# Side-chain mutations in a minibinder against a WAP domain-containing protein

The target is a WAP domain-containing protein from Strongyloidea.

Target sequence: MCTVGLRGEPSVDRNNQLIRCGRSSDCSQGQMCDPNTRVCCKGNNRCPKDYVETGETCENGGCERPGDLCHRPKSGKVKICCTVDGP

Starting minibinder sequence: SPSRFARLLQEAMAGEGNQAAFNRAFNRIQQAVIGNDDDDDDDDDEPIQVTAEDVAQFRELVQRNPDYRRHGRILERRLERLLRRA

The predicted pose of the binder on its target:
Amino acid sequence: MCTVGLRGEPSVDRNNQLIRCGRSSDCSQGQMCDPNTRVCCKGNNRCPKDYVETGETCENGGCERPGDLCHRPKSGKVKICCTVDGP
Amino acid sequence: SPSRFARLLQEAMAGEGNQAAFNRAFNRIQQAVIGNDDDDDDDDDEPIQVTAEDVAQFRELVQRNPDYRRHGRILERRLERLLRRA
């Protein structure tokens, strides 16, 4: 189950089971590891290299986790929170 | 003669003890170091220049602020790369 703000469908194996992860490299190419639920998600990652979306947006630069980056994606108008990919 | 990175680092140090101020200053450091890695059409943002002393001070700042350690690791790798180019 992917965090609502990530919009991607969860990735499943051939037994229709969720694929768990610690970081995005544990997932198939083009997928990201949801930092909240630790499952692989099919949505495109809009964060810089080594970062992954948290599902939060940040209009005034505030992300919940200390040090998370408030990032403006190339294709979107709403700033998003990015955290370090991995535990 | 403080560099741009040294000035950003001073802002973060001045904000220690004030979580909101520190986080804002840390984000400015992140943007300067990571910034426009995906930006391929603008060279107004020259790679920020850093010295070995700057990197050492940043490492100490991260050590004092363990909640930022994961983010600091990413930045340190990039700073080391920048330092090797200088």

All structures and mutational effects described here come from computation, not from experiment.

## 1. L82I

Owing to the binder mutation L82I, the predicted complex neither strengthens nor weakens relative to the reference, the best design so far and at present the starting one. Neither leucine nor isoleucine makes lasting target contact from this helix 4 position.

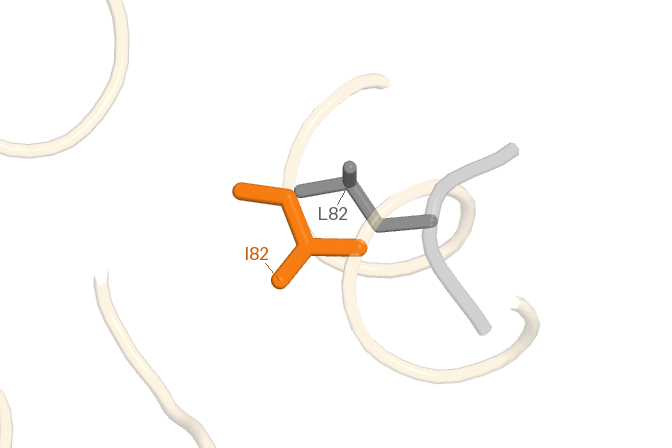
L82I, with the old side chain gray and the new one orange; target residues, blue in the close-ups, are too distant to appear here. Each close-up shows one of several predicted models, with close polar atoms joined by dashes; only those that persist from model to model count as bonds in the text.

## 2. R70F

The R70F variant, built from the reference, is predicted to be the weaker binder. In helix 4, R70 hydrogen-bonds to the backbone of target V84, G86 and P87 and rests against V84 and P87. Phenylalanine cannot donate such bonds, which may explain the decline, although its placement is too uncertain to describe.

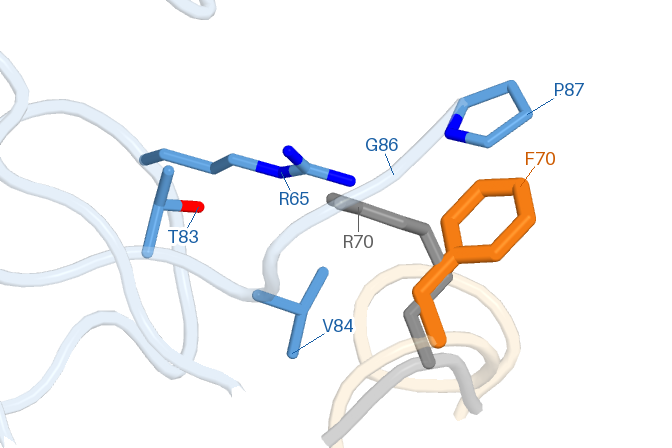
R70F with target R65, T83, V84, G86 and P87.

## 3. Q19S

Variant Q19S is predicted to preserve affinity. Q19, in helix 2, only grazes target P66, and the shorter serine makes no persistent contact. Binder D38 newly meets target P48, without evident benefit.

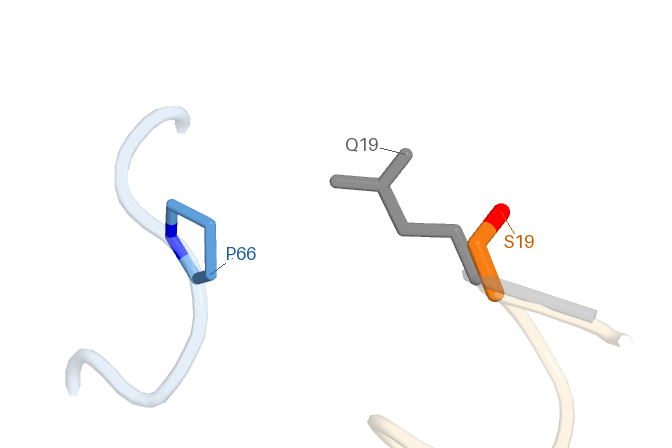
Q19S with target P66.

## 4. G15N

G15N and the reference are equivalent in computed binding. Neither residue engages the target from helix 1. Elsewhere, binder F26 settles against target G67 and binder N27 hydrogen-bonds to the target's C70 backbone, but the reference stays unchanged.

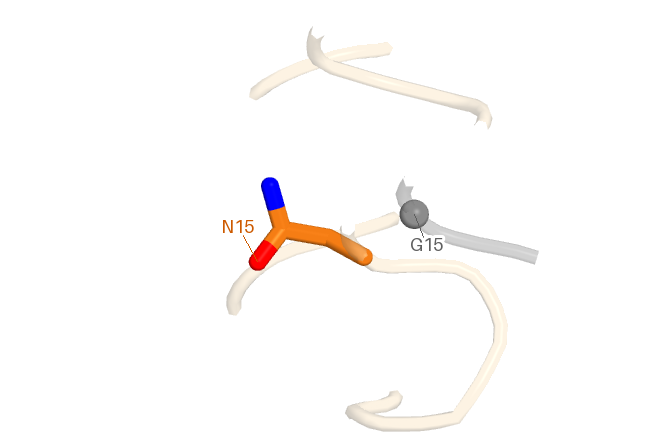
G15N, with no target residue near enough to draw.

## 5. Y68F

With Y68F, the binder is expected to grip the target about as well as before. Either ring lies against target P66 and G67 from this binder loop, so the hydroxyl appears dispensable in this background.

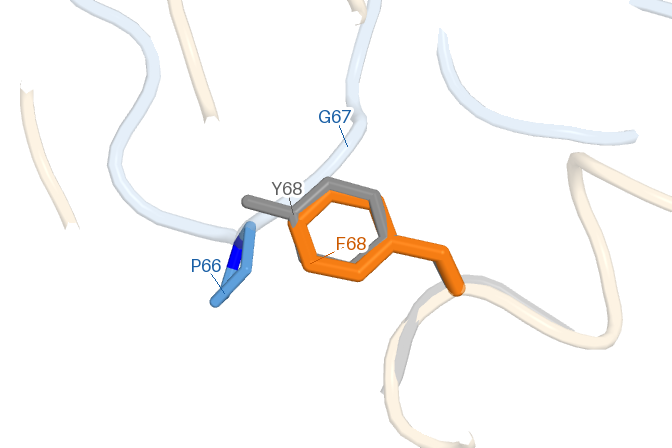
Y68F with target P66 and G67.

## 6. I34V

After I34V, the predicted affinity is higher. I34, in helix 2, lies against target P48 and Y51, while valine keeps only Y51 in this model. Binder N27 gains packing with target L69 and hydrogen bonds to the D68 and C70 backbone. Binder R70 loses its packing on target V84, and binder R77 its salt bridge to target D50. The smaller side chain may let helix 2 seat more favorably. I34V is carried into the reference.

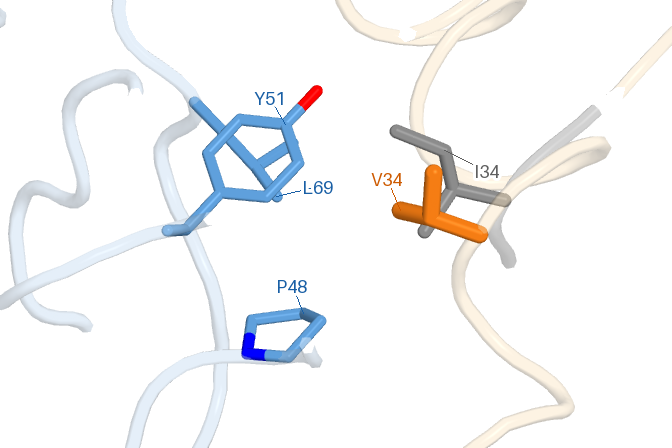
I34V with target P48, Y51 and L69.

## 7. Y68F

Owing to Y68F, now combined with V34, the modelled complex weakens. The ring still covers target P66 and G67, but binder N27 loses its bond to the target's C70 backbone, and binder H71 its packing and backbone bond with target D68. The hydroxyl may help indirectly here, so a mutation tolerated in one background need not be tolerated in another.

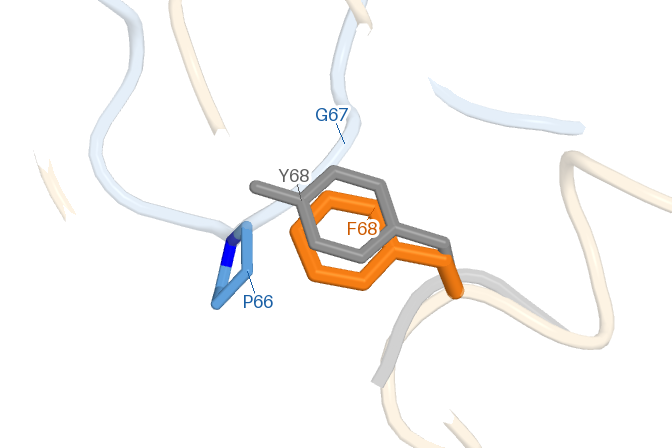
Y68F with target P66 and G67.

## 8. Q31R+R78E

Built from the reference, Q31R+R78E is the weaker binder by prediction. Q31, in helix 2, packs against target L69 and hydrogen-bonds to the C70 backbone, whereas arginine merely brushes them. In helix 4, glutamate forfeits R78's bond to the target's K49 backbone and its salt bridge with D50, an acidic partner ill suited to another acid. Binder R77 regains a bridge to D50, but either mutation could account for the net loss.

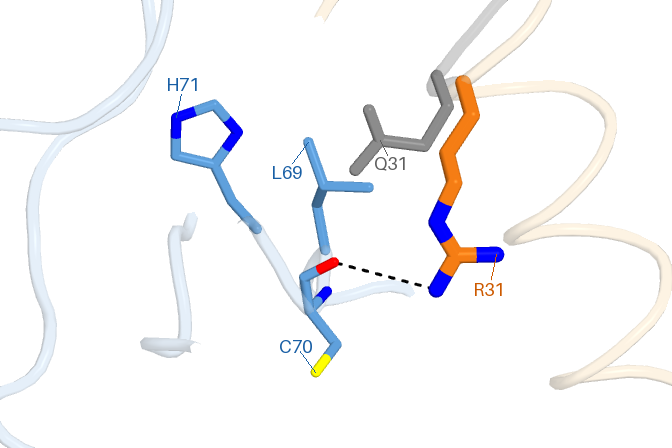
Q31R with target L69, C70 and H71.

## 9. N23T+R77K

Variant N23T+R77K is predicted to lower affinity. Threonine loses the hydrogen bond from N23, in helix 2, to the target's G67 backbone, while neither R77 nor K77 holds a contact. Binder N27 also lets go of target D68 and L69, and binder Q30 loses its bond to target Y51. Helix 2 seems loosened, though the mutations are not tested separately.

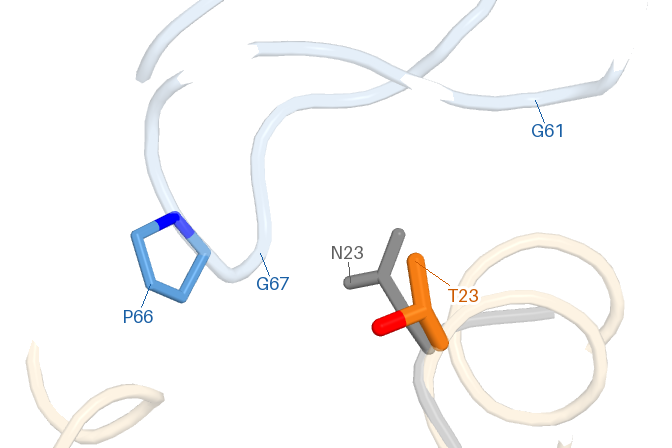
N23T with target G61, P66 and G67.

## 10. R70V

Against the reference, R70V is weaker in computed binding. Valine packs against target V84 but gives up arginine's bonds to the V84, G86 and P87 backbone. Those bonds apparently outweigh any repulsion between arginine and the nearby target R65.

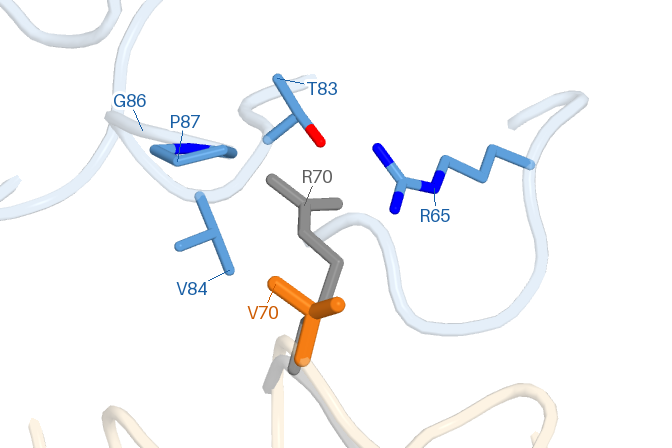
R70V with target R65, T83, V84, G86 and P87.

## 11. H71T

With H71T, the binder is expected to grip the target better. Threonine, in helix 4, keeps histidine's bond to the target's G67 backbone and its packing against G67 and V84, but drops all contact with D68. Binder N23 also loses its bond to G67. These losses do not explain the gain; a compact side chain may simply fit better. H71T joins the reference.

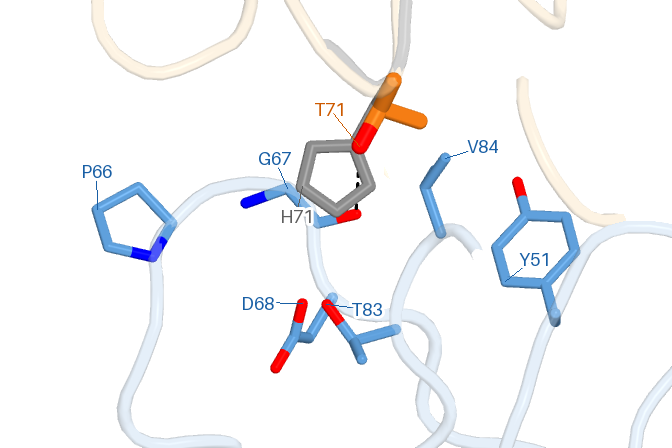
H71T with target Y51, G67, D68 and V84.

## 12. N36T+R70E

After N36T+R70E, the predicted affinity is lower. Binder position 36, at the end of helix 2, has no stable contact in either form. Glutamate only skims target V84 and P87, losing R70's bonds to T83 and the V84, G86 and P87 backbone. A carboxylate cannot donate to backbone carbonyls, making R70E the likelier cause.

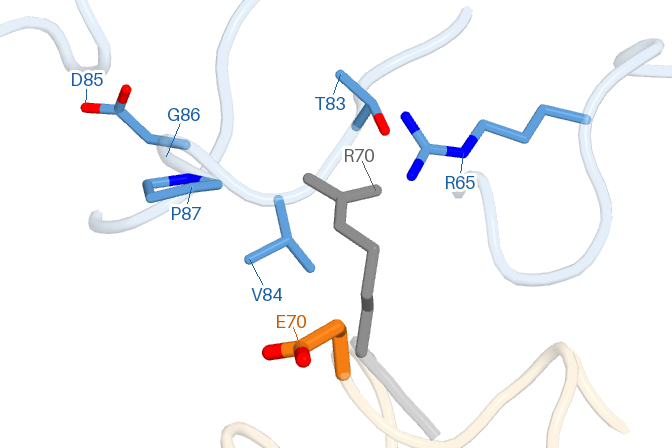
R70E with target R65, T83, V84, G86 and P87.

## 13. D37K

Owing to D37K, the modelled complex becomes neither tighter nor looser. Neither residue engages the target steadily from this binder loop, which may be why charge reversal is tolerated. Binder V34 loses a contact with target P48 that is present in the current reference.

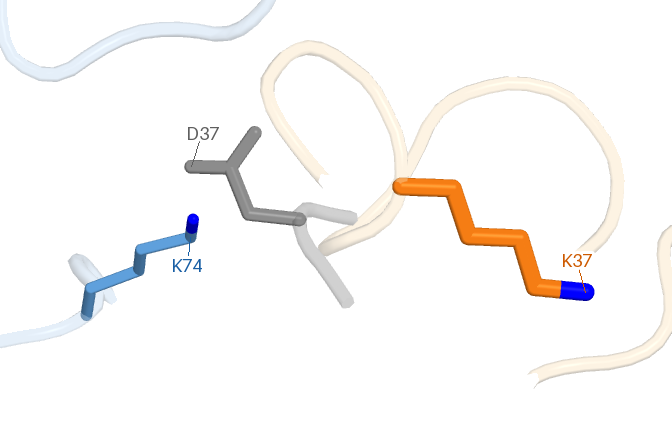
D37K with target K74.

## 14. I74T

The I74T variant of the reference is predicted to bind neither more strongly nor more weakly. I74, in helix 4, lies against target D50 and V84, while threonine retains only V84. Nonpolar contact with the charged D50 presumably contributes little.

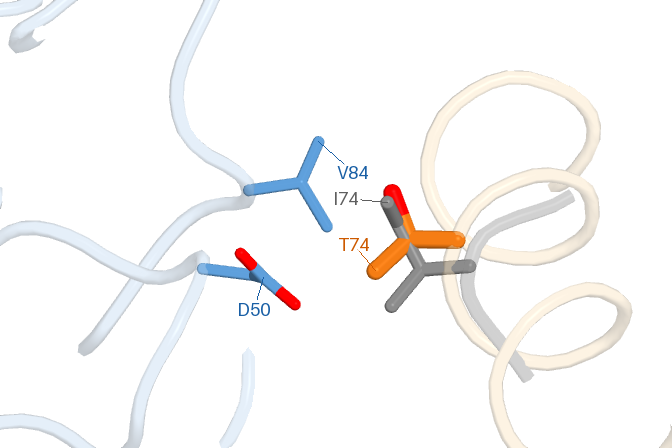
I74T with target D50 and V84.

## 15. N27P+R70K

Variant N27P+R70K is computed to be affinity-lowering. Proline removes N27's light contact with target D68, L69 and C70 and could distort helix 2. Lysine preserves R70's bonds to the target's V84 and G86 backbone, but loses those to T83 and P87 and lies near the like-charged target R38. Either mutation could be responsible.

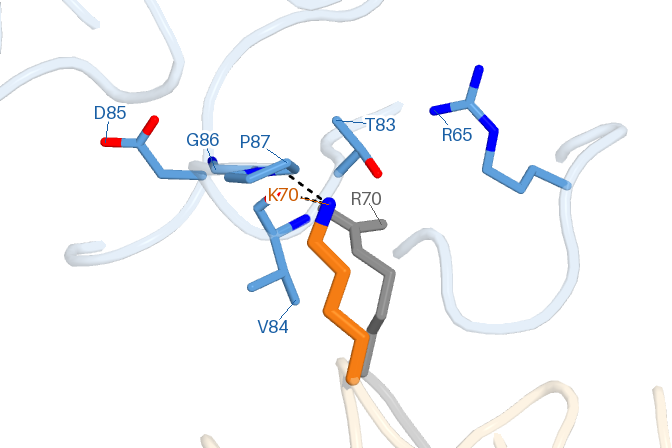
R70K with target R65, T83, V84, G86 and P87.

## 16. Q31L+T71H

Compared with the reference, Q31L+T71H is far weaker in predicted binding. Leucine keeps Q31's packing on target L69 but cannot hydrogen-bond to the C70 backbone. Histidine restores contact with target D68, yet reverses a favorable mutation. Both changes plausibly contribute, in unknown proportions.

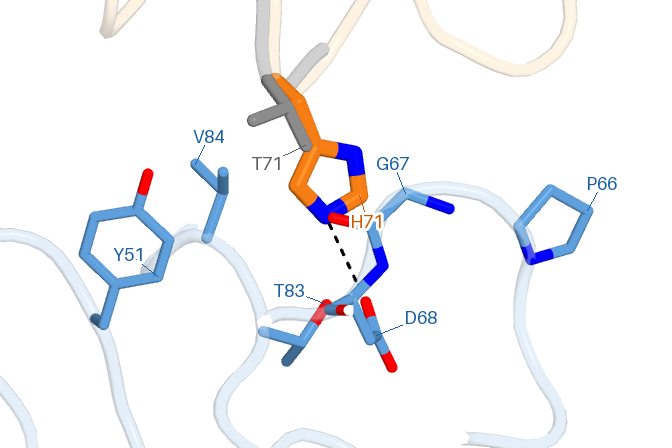
T71H with target Y51, G67, D68 and V84.

## 17. Q30V+D39W

With Q30V+D39W, the binder is expected to grip the target much worse. Valine retains contact with target L69 but lacks the bonds that Q30, in helix 2, makes to Y51 and the G67 backbone. Tryptophan reaches target P48 from a previously unengaged loop position. Binder V34 loses its packing on target Y51, and binder T71 its packing on G67 and V84. Q30 may organize this region, although the bulky tryptophan could also disturb it.

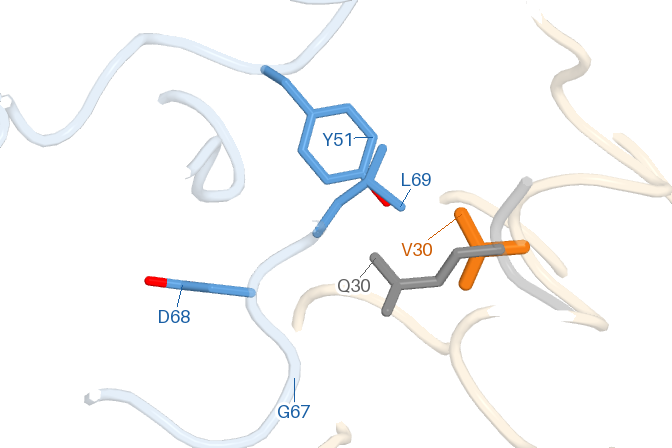
Q30V with target Y51, G67, D68 and L69.

## 18. N36Q+I74Y

After N36Q+I74Y, the predicted affinity is higher. Binder position 36 remains unengaged. Tyrosine keeps isoleucine's packing on target D50 and V84, extends it to Y51 and hydrogen-bonds to D50, while binder R78 releases target K49 and D50. A ring with a polar tip suits this mixed surface, so I74Y is the probable contributor, although it is not tested alone. Both mutations are retained.

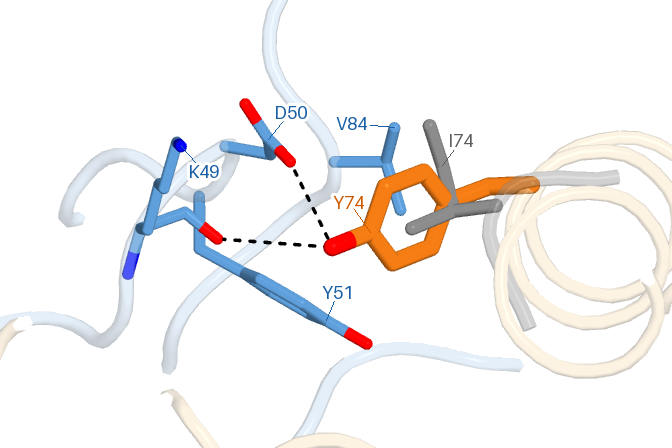
I74Y with target K49, D50, Y51 and V84.

## The final design and the target's preferences

The best design overall carries I34V+N36Q+H71T+I74Y. Its interface is modelled with confidence, and it is predicted to bind far better than the starting design.

Final sequence: SPSRFARLLQEAMAGEGNQAAFNRAFNRIQQAVVGQDDDDDDDDDEPIQVTAEDVAQFRELVQRNPDYRRTGRYLERRLERLLRRA

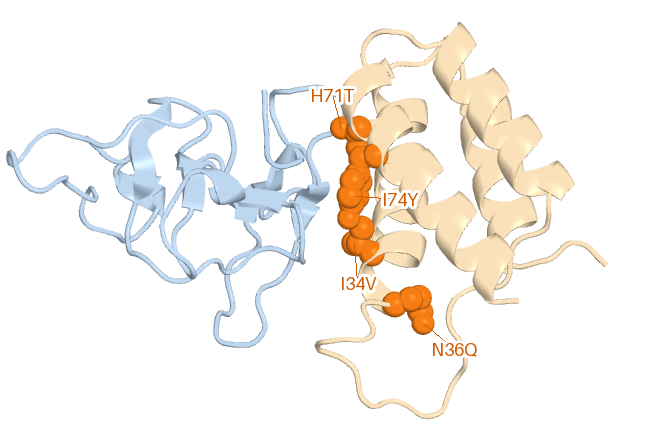
The final complex, with the target pale blue, the binder pale orange and the mutated side chains as orange spheres.

The predictions favor a binder that hydrogen-bonds to the target's exposed backbone while covering Y51, L69 and V84. On binder helix 2, they favor amides at N27, Q30 and Q31, which bond to target G67, D68, C70 and Y51 and enclose L69, although replacements here are tested only in pairs. Binder position 34 prefers valine to isoleucine beside target P48 and Y51. Binder F26, D67 and Y68 cover the target's P66–G67 loop, with tyrosine the safer ring at 68.

On binder helix 4, the predictions favor arginine at 70 for the target's C-terminal backbone, a compact threonine at 71 against G67 and V84, and probably tyrosine at 74 across D50, Y51 and V84. They disfavor replacing R70, stripping the amides from helix 2 and returning histidine to position 71. Single mutations at the peripheral binder positions 15, 19, 37 and 82 offer no predicted gain.